Researcher: The target is an HNH nuclease domain-containing protein: MSNDLRSVSIEWKEHPVFTNYLIQNGGLVKNKKTGKILKTRYDKGGRERVNLSQNGLYKTVYVYRLVAETYIPNPNNYNTVHHLDHDKTNNAWYNLEWCDFSTNLLYEKKGLS

The starting design is a 70-residue minibinder: QKEKISLFDLLLRPLRKYFSDFSDEEILAILEQNEKDVKKPPASPEEVRRYYRRVLRRLRAAAAARKKKQ

This is the structural model for those sequences.
Amino acid sequence: MSNDLRSVSIEWKEHPVFTNYLIQNGGLVKNKKTGKILKTRYDKGGRERVNLSQNGLYKTVYVYRLVAETYIPNPNNYNTVHHLDHDKTNNAWYNLEWCDFSTNLLYEKKGLS
Amino acid sequence: QKEKISLFDLLLRPLRKYFSDFSDEEILAILEQNEKDVKKPPASPEEVRRYYRRVLRRLRAAAAARKKKQ
Repeated sequence: MSNDLRSVSIEWKEHPVFTNYLIQNGGLVKNKKTGKILKTRYDKGGRERVNLSQNGLYKTVYVYRLVAETYIPNPNNYNTVHHLDHDKTNNAWYNLEWCDFSTNLLYEKKGLS
Repeated sequence: QKEKISLFDLLLRPLRKYFSDFSDEEILAILEQNEKDVKKPPASPEEVRRYYRRVLRRLRAAAAARKKKQ
């Protein structure tokens, strides 16, 4: 009997562009210097947003994009992120996939379950 | 630095939310079935994502079958 690995790692990595921030693969965002978890806001579609600053510039970004940019390879340079379970509040890496937006539109139009 | 959590505990919460017509026992049965079909436990982030996609596919099929039987 293989007692498979029933555990997975929750970890923090520096974002490749916003290098002052650590991104948790489960969707939390932390200021690297202060250690504080950033507050977020949800938009009308249920997508979680956070306000980041770097080099004096402020930018509002989606948490799911920060997770995907940090943890999910994108060798084909896709511009869209698909949520596998269709839950826009689930920012965890296991739920996110880079795709082109014609594929993402197909998922939405067909209502595939 | 890295924390370990149970794979089933990690996935049960989003699955319970998305498949609210399924009991915890029904969801766990699908997870156990999916576990038997993999050769080894998922080790990489990508392997966990593939695991989740397969579980979603199984549950979506079960939900669709349940709905058509009504």

How does it sit?

Modeller: All structures and changes in binding here are predicted, not measured. The binder's short strand pairs with the target's strand at Val8 and Ile10. Its first helix lies against target Trp93 and Tyr94 and reaches Asp87. Its third helix runs from target Trp93 to the loop holding Leu84 and Asp85. Each variant is compared with the template, the best design so far.

Researcher: Say what Pro41 to Asn does to the interaction with the target.

Modeller: It is predicted to tighten it. In this binder loop, proline only rests against target Leu5. Asparagine hydrogen-bonds to the backbone of target Leu5 and Ser7 and to the Ser7 side chain, and nearby binder Ala43 gains a backbone bond to Ser7. A small amide probably suits these exposed polar groups. This variant becomes the template.

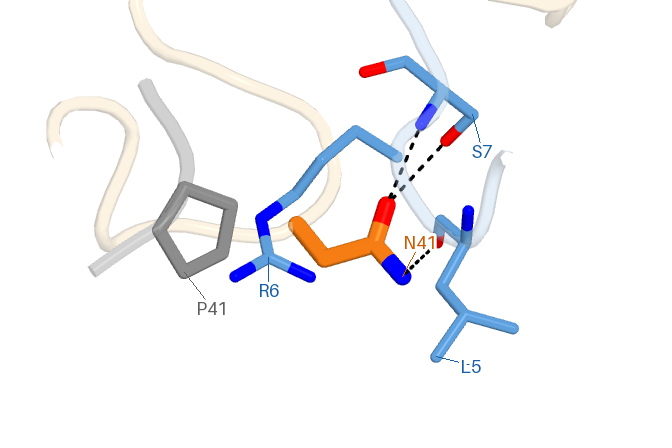
Pro41 to Asn, with the old binder laid onto the new pose, the old side chain gray, the new one orange, and target Leu5, Arg6 and Ser7 blue. Dashes in these pictures mark polar contacts in a single prediction; the text follows the consensus of the predictions, so the two can differ.

Researcher: Would Leu7 to Gln, Ala43 to Thr and Arg60 to Trp together help or hurt?

Modeller: Hurt badly, by prediction, leaving no reliable pose. In the template, Leu7 packs against target Arg6 and Val8, Ala43 bonds to target Ser7, and Arg60 bonds to target Leu84 and Ser113. Any of the substitutions could be responsible.

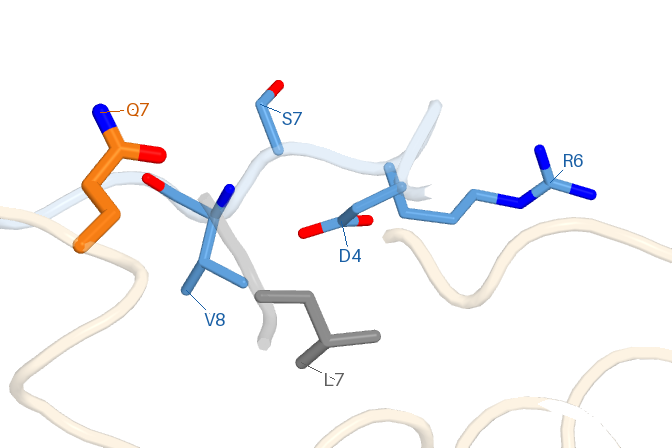
Leu7 to Gln, laid onto the template's pose, near target Arg6, Ser7 and Val8.

Researcher: If the Glu3 to Ile variant were made, would it lose grip?

Modeller: No, its expected grip stays about the same. This strand position holds target Ile10 through the backbone, which isoleucine does equally well. The template stays.

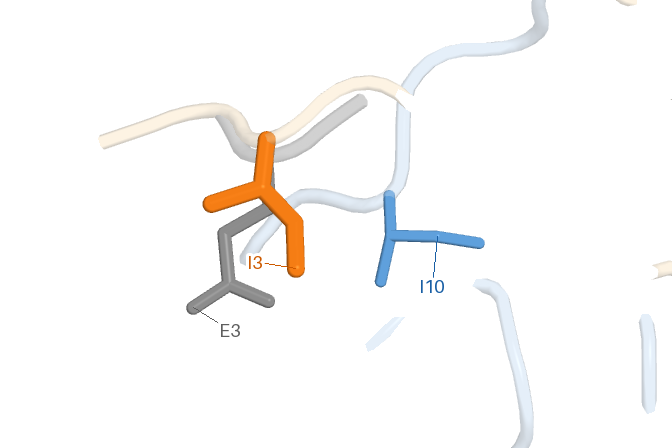
Glu3 to Ile beside target Ile10.

Researcher: What's the verdict on Val48 to Ala?

Modeller: Unfavourable, with weaker predicted binding. Valine, in the third helix, fits against target Val8, Trp93 and Tyr94. Alanine still touches the aromatics but misses Val8, and binder Ala43 and Pro45 lose backbone bonds to the target. Valine's bulk seems to seat this region.

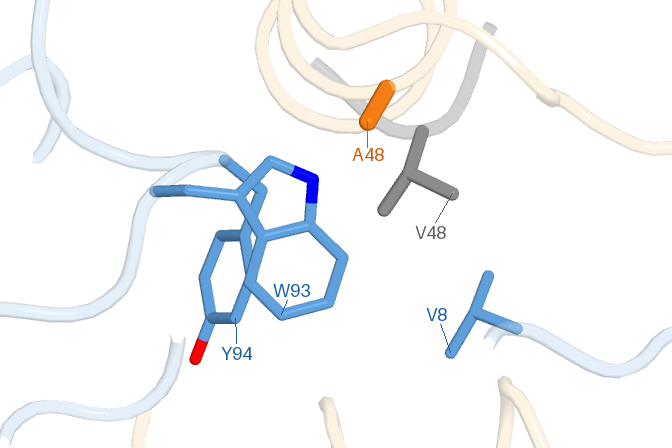
Val48 to Ala among target Val8, Trp93 and Tyr94.

Researcher: Say what Glu3 to Arg does to the interaction.

Modeller: Nothing notable; the modelled interaction holds. The backbone bond to target Ile10 survives the charge reversal, suggesting that the side chain matters little.

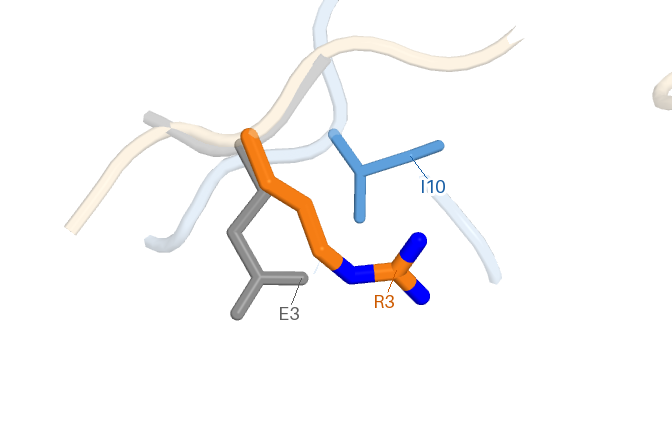
Glu3 to Arg beside target Ile10.

Researcher: Would Leu7 to Ala help or hurt?

Modeller: It is predicted to hurt. Alanine keeps the first helix's backbone bond to target Arg6 but loses leucine's packing against Arg6 and Val8. A methyl group is probably too short to cover that surface.

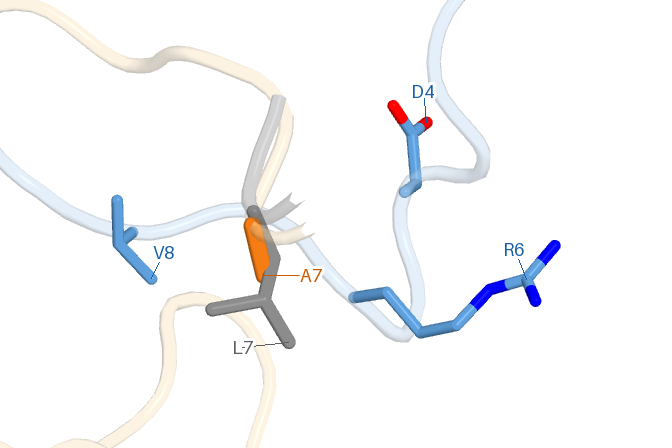
Leu7 to Ala near target Asp4, Arg6 and Val8.

Researcher: Would a Leu11 to Ile variant lose grip?

Modeller: Yes, its computed grip loosens. Both side chains touch target Tyr94, but binder Asn41 and Ala43 lose bonds to target Ser7, and binder Leu10 leaves target Val8. Branching close to the backbone may shift the first helix and disturb its neighbours.

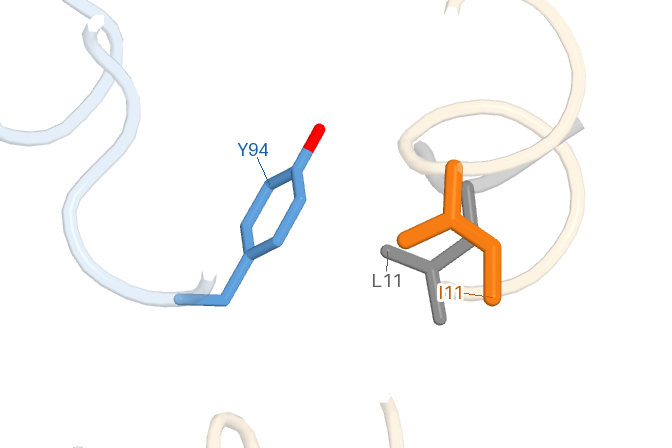
Leu11 to Ile against target Tyr94.

Researcher: What's the verdict on Leu56 to Ala?

Modeller: Very unfavourable, with much weaker predicted binding. Leucine lies against target Leu84 and Asp85, whereas alanine makes no lasting contact. Binder Arg49 and Arg60 also lose hydrogen bonds to the target, so this hydrophobic contact probably anchors the third helix.

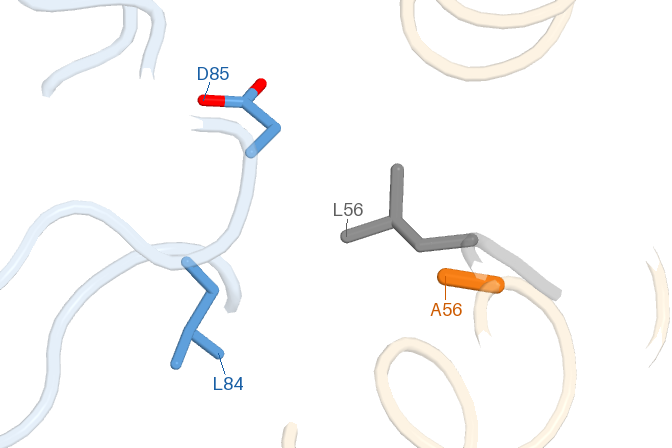
Leu56 to Ala beside target Leu84 and Asp85.

Researcher: Say what Glu3 to Gly, Leu11 to Gly and Glu35 to Gln do together.

Modeller: They loosen the modelled interaction greatly. Gly3 keeps its backbone bond, but Gly11 comes away from target Tyr94. Gln35, in the second helix, touches target Leu5 but loses glutamate's hydrogen bond there and its contact with target Arg6. Binder Lys2 also loses its salt bridge to target Glu11. Glycines may destabilise the strand and helix, though no substitution is isolated.

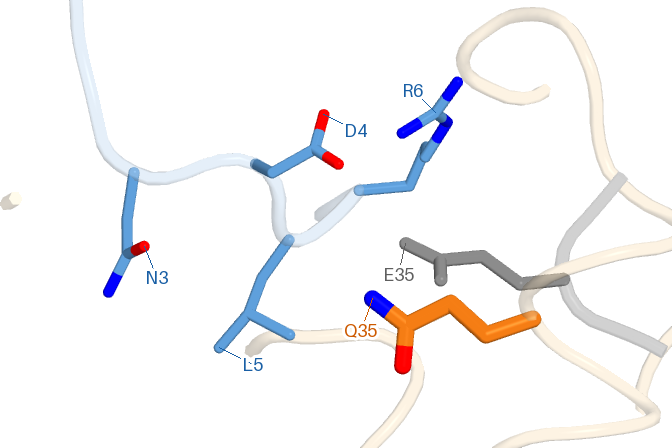
Glu35 to Gln near target Asp4, Leu5 and Arg6.

Researcher: Would Glu3 to Ile, Tyr18 to Val and Pro45 to His help or hurt?

Modeller: Help, according to the prediction. Ile3 keeps its backbone bond, and Val18 touches target Asp85 as tyrosine does. At the start of the third helix, proline contacts only target Trp93. Histidine keeps that contact, packs against target Tyr71 and Glu11, and hydrogen-bonds to Glu11 and target Asn25. Its polar ring is a plausible source of the gain, but it is not tested alone. All three substitutions enter the template.

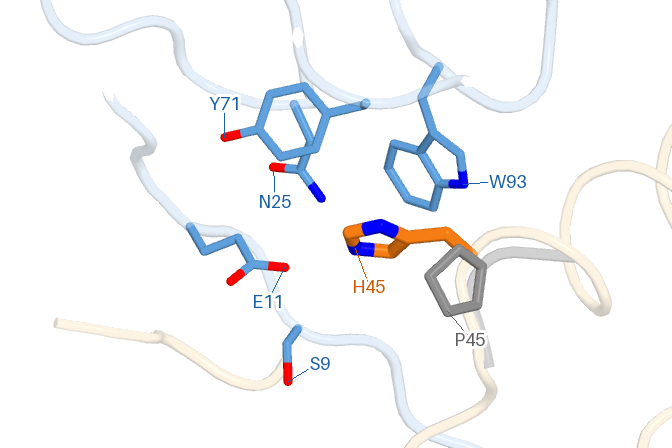
Pro45 to His among target Glu11, Asn25, Tyr71 and Trp93.

Researcher: Would a Gln1 to Arg variant lose grip?

Modeller: No, its predicted grip is about the same. Either residue at the binder's tip only grazes target Ile10, Glu11 and Trp12.

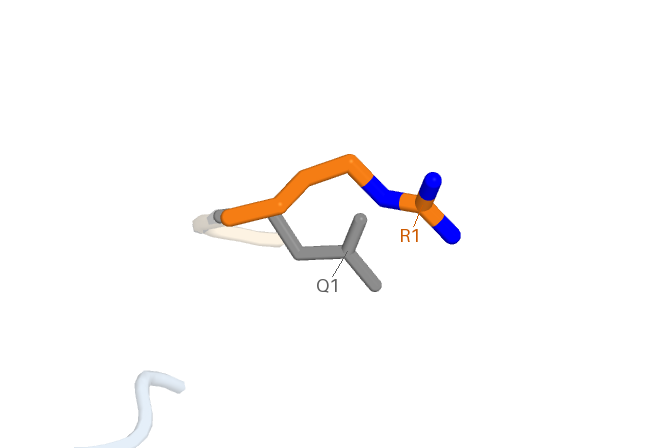
Gln1 to Arg, with no target residue close enough to draw.

Researcher: What's the verdict on Leu11 to Ala?

Modeller: Neutral, with predicted binding essentially unchanged. Alanine loses target Tyr94, but binder Pro14 picks it up and binder Leu7 regains target Val8, perhaps compensating. Isoleucine's penalty on the earlier template may therefore reflect shape more than a need for leucine. The template keeps Leu11.

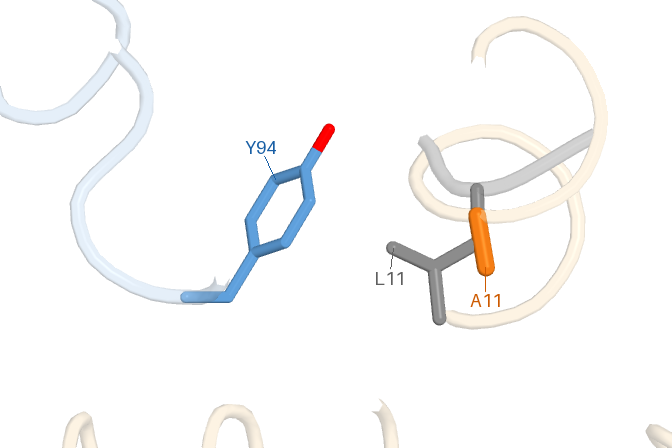
Leu11 to Ala near target Tyr94.

Researcher: Say what Glu35 to Arg does to the interaction.

Modeller: Little; it is expected to hold. Contact with target Arg6 is traded for a salt bridge to target Asp4. With both charges nearby, this stretch may accommodate either sign.

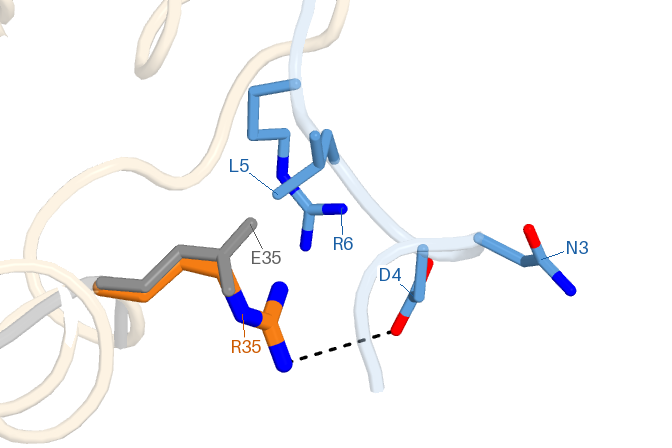
Glu35 to Arg near target Asp4 and Arg6.

Researcher: Would Gln1 to Ser, Lys17 to His and Glu35 to Trp help or hurt?

Modeller: Neither, really, in the prediction. Ser1 remains peripheral. In the first helix, His17 replaces lysine's salt bridge to target Asp87 with a hydrogen bond and loses target Thr89. Trp35 lies against target Asp4 and Arg6. Losses and gains may cancel, and the template stands.

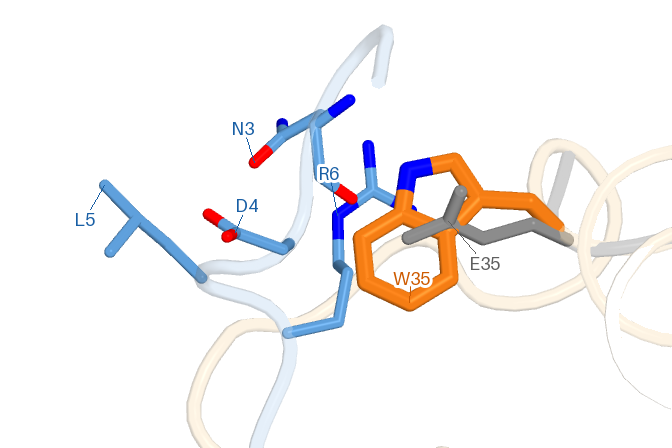
Glu35 to Trp near target Asp4 and Arg6.

Researcher: Would a variant with Leu7 to Val, His45 to Tyr and Arg49 to Asp lose grip?

Modeller: Yes, its predicted grip loosens sharply, and no trustworthy pose emerges. Leu7's packing and His45's hydrogen bonds are both at risk. So is Arg49, which lies against target Ile72 and Tyr94 and bonds to the backbone of target Trp93 and Leu96. Short, acidic aspartate is unlikely to replace it, but the blame cannot be divided.

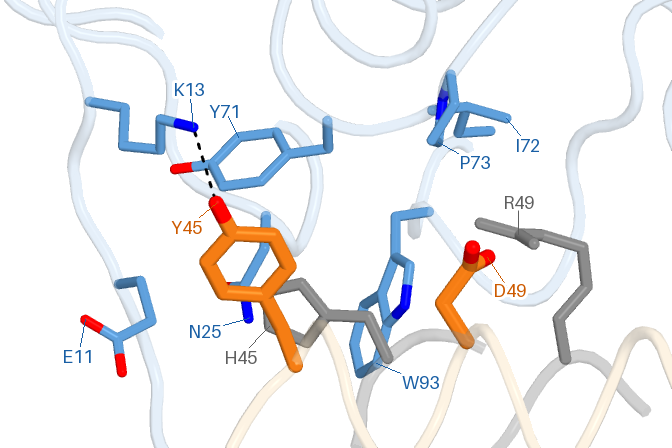
His45 to Tyr and Arg49 to Asp near target Glu11, Asn25, Tyr71, Ile72 and Trp93.

Researcher: What's the verdict on Lys17 to Pro, Lys39 to Pro and Arg60 to Gln?

Modeller: Strongly unfavourable for predicted binding. Pro17 loses target Asp87 and Thr89 and may distort its helix. Loop position 39 only brushes target Arg6 either way. Gln60 loses arginine's bonds to target Leu84 and Ser113. The damage could come from several of these.

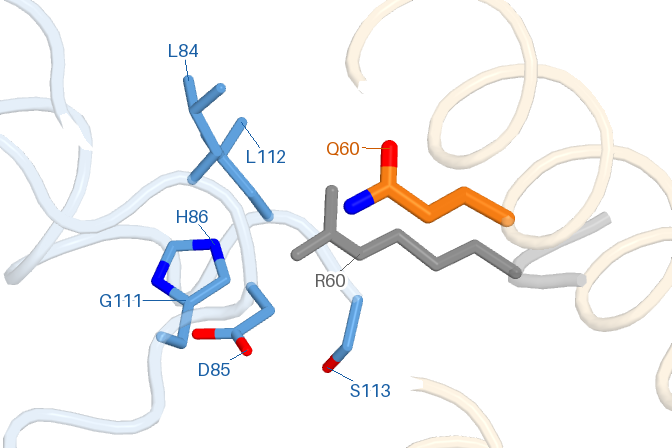
Arg60 to Gln near target Leu84 and Ser113.

Researcher: Which design comes out best?

Modeller: The one carrying Glu3 to Ile, Tyr18 to Val, Pro41 to Asn and Pro45 to His. It is predicted to bind far better than the start, with a confidently modelled interface: QKIKISLFDLLLRPLRKVFSDFSDEEILAILEQNEKDVKKNPASHEEVRRYYRRVLRRLRAAAAARKKKQ

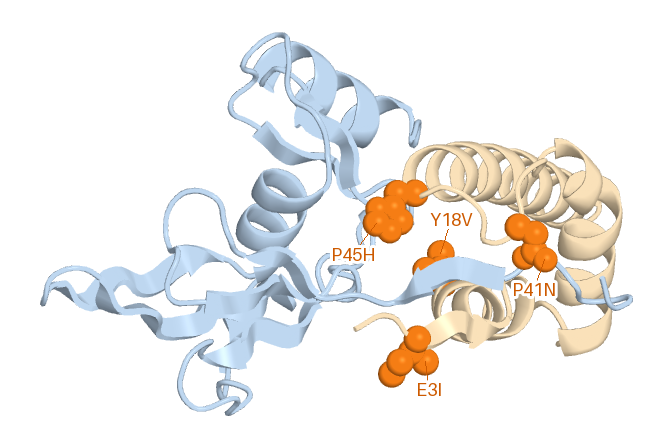
The final complex, with the target pale blue, the binder pale orange and side chains that differ from the start as orange spheres.

Researcher: What does this target want from a binder?

Modeller: The predictions favour backbone pairing with its strand and substantial hydrophobic side chains at binder positions 7, 48 and 56, covering target Arg6, the Val8, Trp93 and Tyr94 patch, and Leu84. They favour Asn41 for hydrogen bonds around target Ser7 and, less certainly, His45 reaching target Glu11 and Asn25. Long, basic Arg49 and Arg60 look worth keeping, though they change only alongside other residues. Binder positions 1, 3 and 35 tolerate varied side chains. The predictions argue against alanine at 7, 48 or 56, isoleucine at 11 and, more tentatively, new glycines or prolines in the first helix.